# Binder design notes: DUF2867 domain-containing protein from *Vibrio*

Target sequence: MSTFHHQGEFMSIPKKSLLSEYSKNSYFCDSFSKKIKYNNQTAIEVFLEIATQTPTWIAFLMSTRNWVVSKLGLKNLGGLQDVSRDKLGSEYVVGERVGIFTLVSSTENEVVLEDCDKHLNVRVSFLIEPEGETAIVHANTVVHVNNVFGKTYMFFVTPFHKIIVPSSLKGLEQA

Starting binder sequence: QRERERDDDDERERFERRLMRFMILEILFLLRFLRFVERRRRRGGGKDDAFLRELKDFVQSFTNFFAILIIFAIIAFQ

In silico complex, binder last:
């Protein structure tokens, strides 16, 4: 039995994810996964660790970008480098800003973050599935559009998202 | 065998250059938009400008989603 499936669909949000219900009727959803070494870290700690490992040239360009954004009087959502190094994952409270996102939910194995504006409502999550000394981390994205401009915008940027994320994973798996 | 390893390194370098180019292009766009905003504010005398506010809202959504794309690229880059 062979199944041909093109769908235009990307990977499904894991059923156990807190975003599974939110992804229903979404305009766009995507999931990708990566294996990590697991030392009983929580989901928000995994997110914070990723933020601190940003390559320097990316951090520099993000800072430059954020400086221009602030000159425009736009909301400067910050970059990953704006996350406090002294603040523990357990000290974050639902509703609080974490980098460019607002914290919606934080459980031991999943953190849900959101960024909403008049065009788009975006939620992302990082879900940990432990497998002994390793774990699979799922990075999930769900986007709901709020108007025609949001639909138009997503139509043009979706191909970039689908190209950038999978292409950067090729050949970069950990040994 | 060695030729494959070199081809993989070249492909990674090309990906990094493309990502850097995308980020620089966004910055250049934002700088041009900043010049536009400054010129329009000078001509408008500081009045509330509904068209400019709507345009800023659109640019805001663009910059927010672009930042999300960069974060996912960082995750994949590791």

Every structure and every binding outcome on this page is computed, not measured, and any of them may be wrong.

## 1. E26->L, L30->S, L31->E, F65->H

Three swaps sit on helix 1 of the binder. E26 forms a salt bridge with target R65, while L30 and L31 both lie against target V68. The fourth is on helix 2, where F65 rests among target L120, Y153, M154 and V157.

Predicted affinity falls sharply, and the starting design remains the best design so far. The model gives no reliable placement for this mutant, so the new contacts can't be read. A likely reason is that the swaps together remove a charge pair and put polar or charged groups where the target offers nonpolar surface.

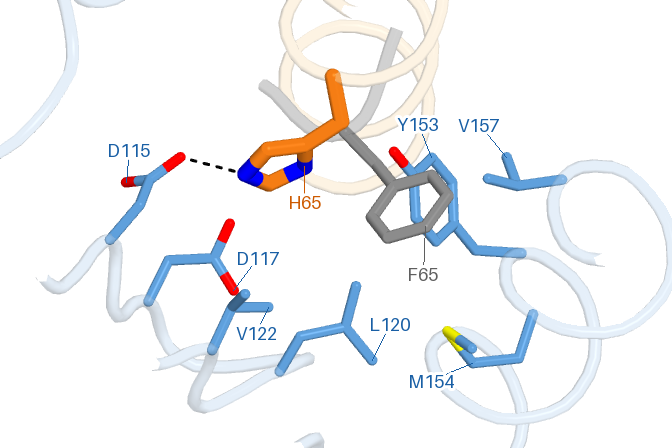
The binder swap F65->H, with the old side chain in gray, the new one in orange, and target residues including L120, Y153, M154 and V157 in blue. These views use one predicted model apiece and draw its polar contacts as dashes; a bond that most other predictions lack is treated as absent in the text.

## 2. D57->S, F66->W

Both swaps are on helix 2. D57 makes a salt bridge with target K118, and F66 only grazes target R65 and Y153.

Predicted affinity is essentially unchanged, so the best design so far stays as it is. S57 has no charge to offer and merely brushes K118 and H119 on the target. W66 settles against target V157 and F160. Perhaps the larger aromatic ring makes up for the lost charge pair, but the two effects can't be separated here.

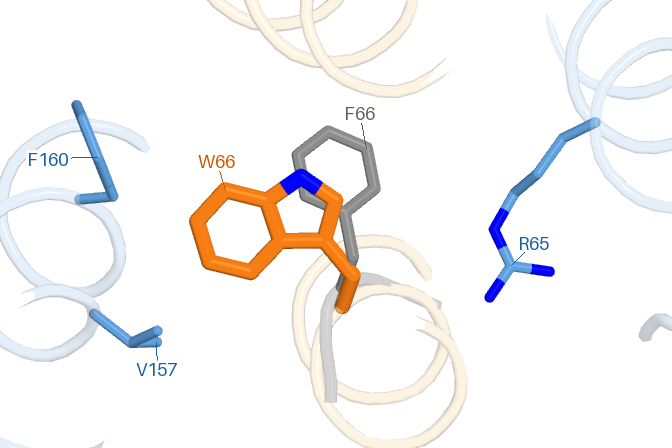
The binder swap F66->W beside target residues R65, V157 and F160.

## 3. F65->Y, A76->W

F65 is the helix 2 residue that touches target L120, Y153, M154 and V157. A76, near the end of the same helix, touches target S168 and L169.

The calculation favors this mutant: predicted affinity rises, and both swaps carry forward into the best design so far. Y65 keeps Y153, M154 and V157 but loses L120. W76 moves to target P166, and its backbone hydrogen-bonds to target K34. Tyrosine stays aromatic, which may be why it suits this spot, but nothing yet shows which swap brings the gain.

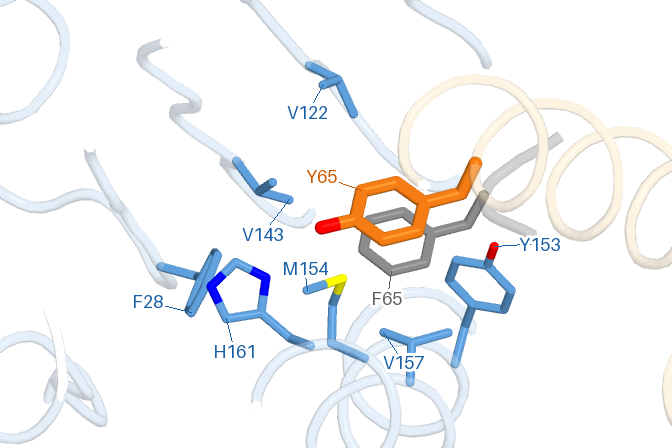
The binder swap F65->Y among target residues including V122, Y153, M154 and V157.

## 4. E16->L, L34->Y

Both positions are on helix 1. E16 grazes target W57, and L34 lies against target K71 and L72.

Predicted affinity decreases, and the best design so far is kept. Yet L16 now rests properly on W57, and Y34 holds both K71 and L72. Elsewhere, binder F58 loses its contact with target H119. The contacts at the swapped positions don't explain the drop.

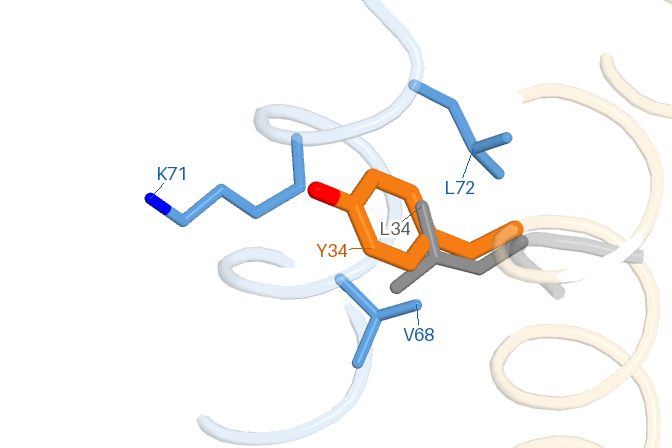
The binder swap L34->Y beside target residues V68, K71 and L72.

## 5. M20->Y, S61->F

M20, on helix 1, sits on target W57. S61, on helix 2, hydrogen-bonds to target D117 and H119.

This mutant is disfavored by the calculation, so neither swap is kept. Y20 holds W57 and adds target L61. F61 gathers many neighbors on the target (H119, L120, F149, G150 and Y153), and its backbone hydrogen-bonds to Y153. What it can't do is replace the serine's hydrogen bonds to D117 and H119, because its side chain is nonpolar. That loss may outweigh the extra packing.

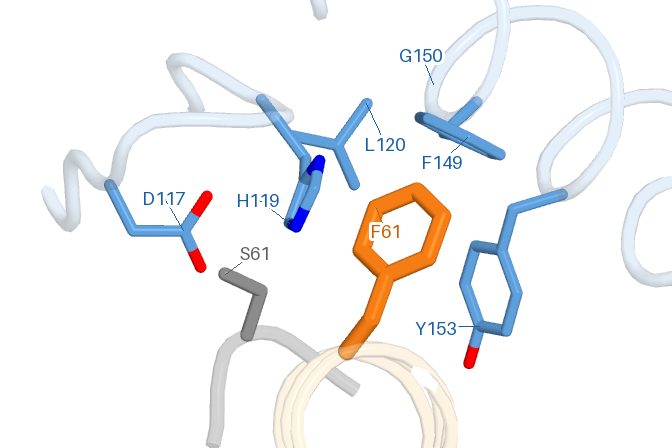
The binder swap S61->F beside target residues D117, H119, L120, F149, G150 and Y153.

## 6. F22->M, F66->S

F22, on helix 1, lies against target F160 and I164. F66, on helix 2, only skims target Y153 and V157.

Predicted affinity holds steady, and the best design so far doesn't change. M22 keeps I164 but gives up F160, while S66 gains a hydrogen bond to target R65. Methionine is still nonpolar, which may be enough at position 22.

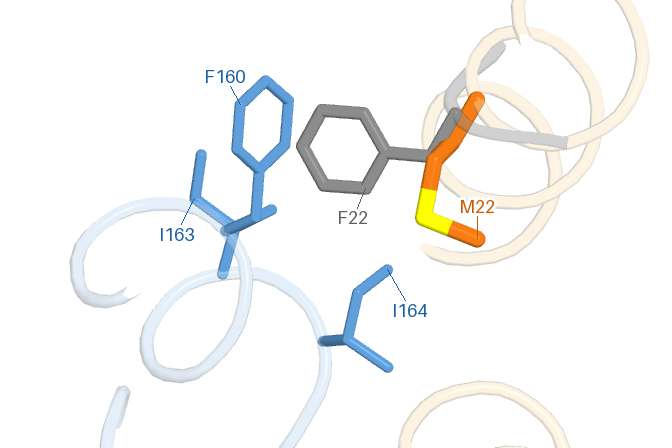
The binder swap F22->M beside target residues F160, I163 and I164.

## 7. E16->A, F58->M, F62->M, L69->Q

E16, on helix 1, grazes target W57. The other three are on helix 2: F58 touches target H119 and Y153, F62 rests on Y153 and hydrogen-bonds to it through its backbone, and L69 skims target H161 and I164.

Predicted affinity increases, and all four swaps join the best design so far. A16 now sits against W57. M58 shifts to target F149, while M62 reaches F149 and keeps both its links to Y153. Q69 hydrogen-bonds to H161 and lies against I164. Leucine has no polar group to offer that histidine, so Q69 plausibly helps, though no swap is tested alone.

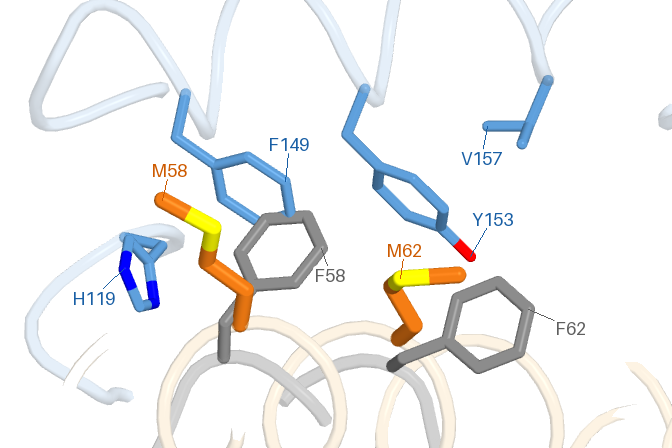
The binder swaps F62->M and F58->M beside target residues H119, F149, Y153 and V157.

## 8. F22->N, E26->D, Q60->N, I71->S

On helix 1, F22 touches target F160 and I163, and E26 pairs with target R65. On helix 2, Q60 lies against target L74 and K75, with its side chain hydrogen-bonded to the backbone of K75, and I71 sits on target L80 and F101.

Predicted affinity drops steeply, and the best design so far stands. Again the model can't place the mutant dependably, so no new contacts can be described. Polar side chains replacing F22 and I71 in nonpolar surroundings are a probable part of the cost.

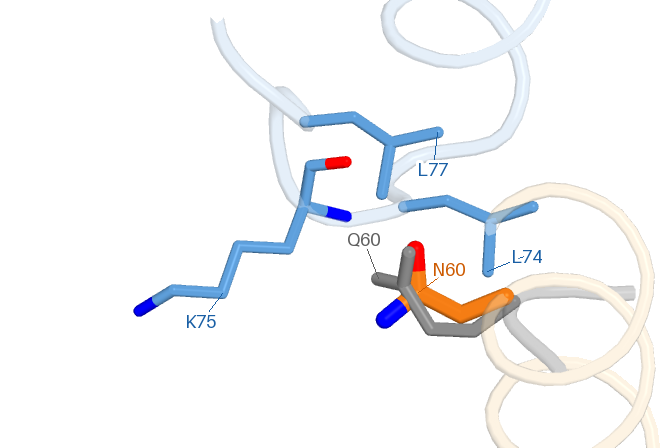
The binder swap Q60->N beside target residues L74, K75 and L77.

## 9. I71->M, W76->Q

Both are on helix 2. I71 sits on target L80 and F101. W76 touches target P166, and its backbone hydrogen-bonds to target K34.

The calculation sees no real difference, and the best design so far is retained. M71 keeps L80 and F101 and adds target F126. Q76 loses P166 and K34 but finds target F32 and V165. Position 71 probably accepts methionine because it, too, is nonpolar.

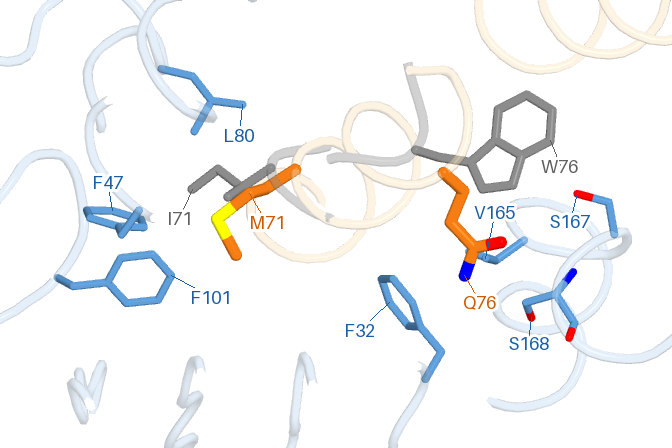
The binder swaps W76->Q and I71->M beside target residues including F32, L80, F101 and V165.

## 10. M20->L, M23->I, K56->E, I68->L

On helix 1, M20 rests on target W57, and M23 on target I58, L61 and M62. On helix 2, the K56 side chain hydrogen-bonds to the backbone of target L72 and also covers L74, while I68 touches target F101 and V122.

Predicted affinity falls, and none of the four is kept. L20 holds W57 and adds L61, but I23 keeps only L61. E56 loses its hydrogen bond and hardly meets L72 or L74, and L68 trades its two neighbors for target V124. The thinner contact at positions 23 and 56 is a plausible cause.

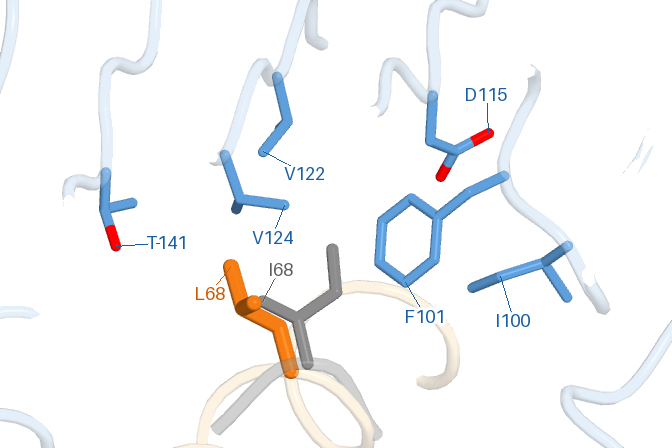
The binder swap I68->L beside target residues including F101, V122 and V124.

## 11. R18->A, D57->F, I70->W, I74->V

R18, on helix 1, lies along target I163. On helix 2, D57 pairs with target K118, I70 touches target M62, and I74 sits among target I50, T54, P55 and I58.

This mutant is strongly disfavored by the calculation, and the best design so far holds. A18 has no lasting contact. F57 still touches K118 but without a charge, W70 adds target R65 to M62, and V74 gives up P55 for target L80. Binder E26 also loses its salt bridge with R65. Losing two charge pairs at once may be the problem; losing D57's alone isn't clearly costly, since mutant 2 holds level without it.

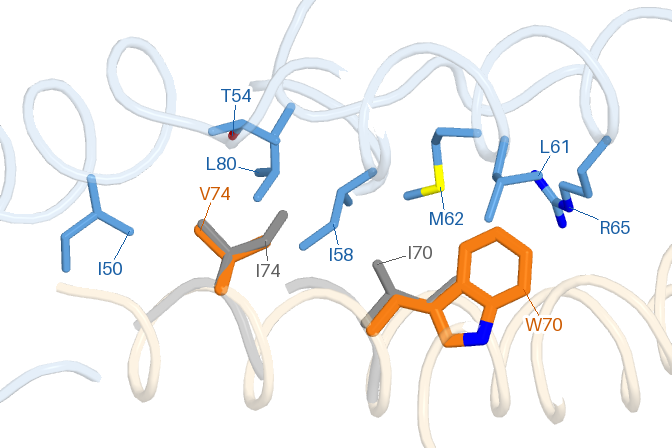
The binder swaps I74->V and I70->W beside target residues including I50, T54, I58, M62 and R65.

## 12. K56->I, Y65->L, F72->W, I74->Q

All four are on helix 2. K56 bonds to the backbone of target L72 and covers L74. Y65 touches target Y153, M154 and V157. F72 is surrounded by target F32, V124, F126, A139, N140 and T141, and I74 by I50, T54, P55 and I58.

Predicted affinity decreases, so the best design so far is unchanged. I56 keeps only L74, and L65 only M154. W72 stays well buried and hydrogen-bonds to T141, while Q74 hydrogen-bonds to T54 and the backbone of target Q53. The losses at 56 and 65 seem likelier culprits than the well-engaged 72 and 74.

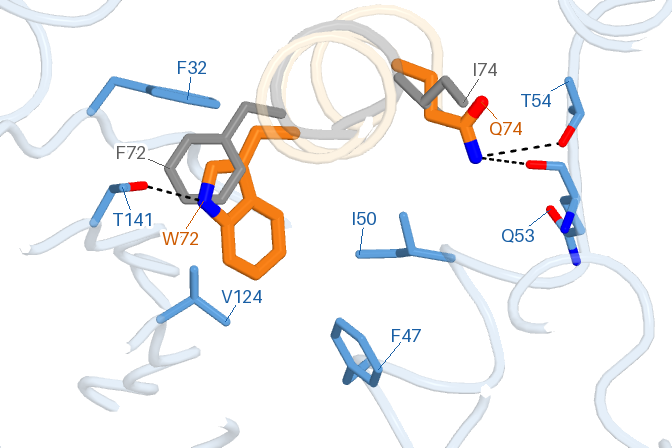
The binder swaps F72->W and I74->Q beside target residues including F32, Q53, T54, V124 and T141.

## 13. R18->W, V59->Y, I75->N, F77->M

R18, on helix 1, lies along target I163. On helix 2, V59 touches target L74, I75 sits among target F32, I50 and F126, and F77 covers target P55, W57 and I58.

Predicted affinity falls by a wide margin, and no swap is carried forward. W18 and Y59 only graze the target, at F160 and L74. N75 keeps F32 and I50, with a backbone hydrogen bond to target K34, but loses F126. M77 retains I58 alone. Putting polar asparagine in a nonpolar pocket, along with the lost packing, probably hurts.

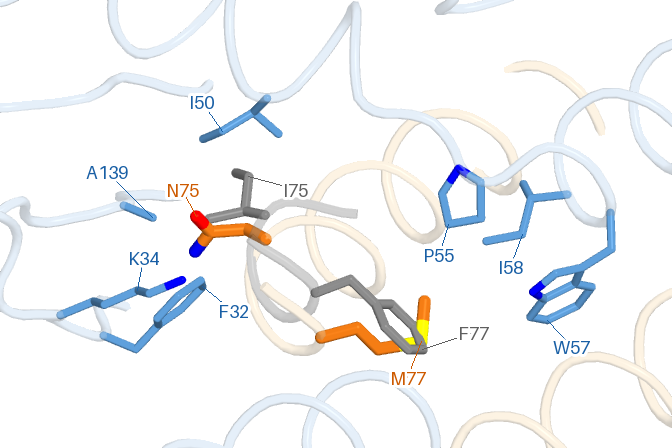
The binder swaps I75->N and F77->M beside target residues including F32, K34, I50, P55, W57 and I58.

## 14. F72->M, W76->Q

F72, on helix 2, is enclosed by target F32, V124, F126, A139, N140 and T141. W76 touches target P166 and hydrogen-bonds to target K34 through its backbone.

Predicted affinity stays level, and the best design so far remains in place. M72 keeps V124, F126 and A139. Q76 meets F32 and V165 and hydrogen-bonds to target S167. Methionine probably serves at 72 because it still fills much of the nonpolar space.

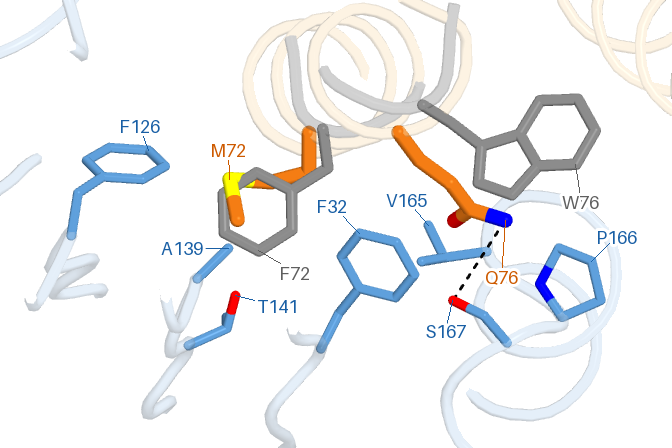
The binder swaps F72->M and W76->Q beside target residues including F32, F126, A139, V165 and S167.

## 15. F15->L, I74->Q, I75->A, W76->A

F15, on helix 1, touches target I164 and P166. On helix 2, I74 sits among target I50, T54, P55 and I58, I75 among F32, I50 and F126, and W76 against P166, with its backbone bonded to K34.

Predicted affinity barely moves, and the best design so far isn't replaced. L15 keeps I164. Q74 hydrogen-bonds to T54 and the backbone of I50, A75 keeps I50 and gains a backbone hydrogen bond to K34, and A76 touches F32 and P166. The new hydrogen bonds may offset the lost packing.

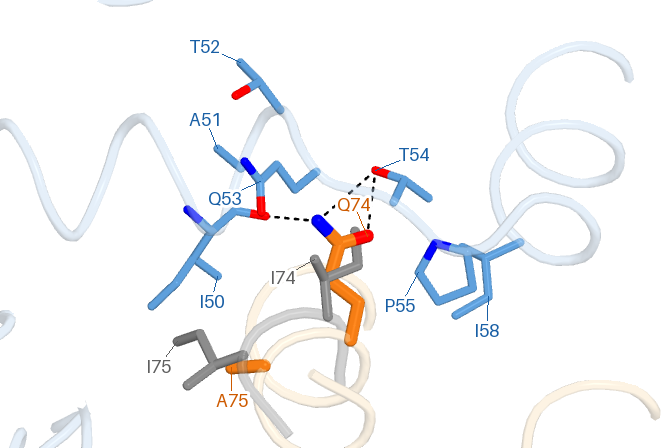
The binder swaps I74->Q and I75->A beside target residues including I50, Q53, T54, P55 and I58.

## The best design overall

Mutant 7 is the best overall. It carries E16->A, F58->M, F62->M, F65->Y, L69->Q and A76->W, and its predicted affinity is far above that of the starting design.

Final binder sequence: QRERERDDDDERERFARRLMRFMILEILFLLRFLRFVERRRRRGGGKDDAFLRELKDMVQSMTNYFAIQIIFAIIWFQ

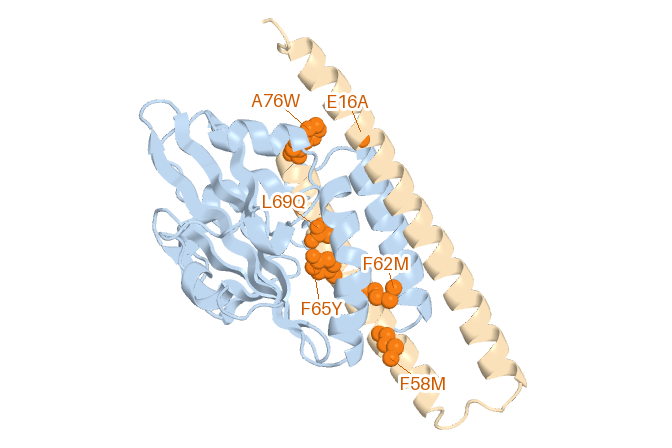
The whole final complex, with the target in pale blue, the binder in pale orange, and the side chains that differ from the start as orange spheres.

## What this target wants from a binder

The predictions favor a nonpolar face on helix 2. Positions 68, 71, 72 and 75 fill the surface around target F32, F101, V122 and F126. Methionine is tolerated at 71 and 72, and alanine at 75, but the mutants with serine at 71 or asparagine at 75 fare far worse. Position 65 seems to want an aromatic side chain beside Y153, M154 and V157; the mutants with histidine or leucine there both lose.

Polar groups belong at certain edges. Serine at 61 suits D117 and H119, lysine at 56 suits the backbone of L72, and glutamine at 69 suits H161. On helix 1, glutamate at 26 answers R65, and both mutants that change it fall sharply. Nonpolar residues at 22, 23, 30, 31 and 34 cover the surface nearby, with methionine acceptable at 22.

Some positions look forgiving: 66 takes tryptophan or serine, and 76 takes glutamine or alanine, at no clear predicted cost. What to avoid is polar or charged side chains in the nonpolar patches, and the loss of several charge pairs or hydrogen bonds at once. Since every mutant combines swaps, each of these lessons is a lean and not a proof.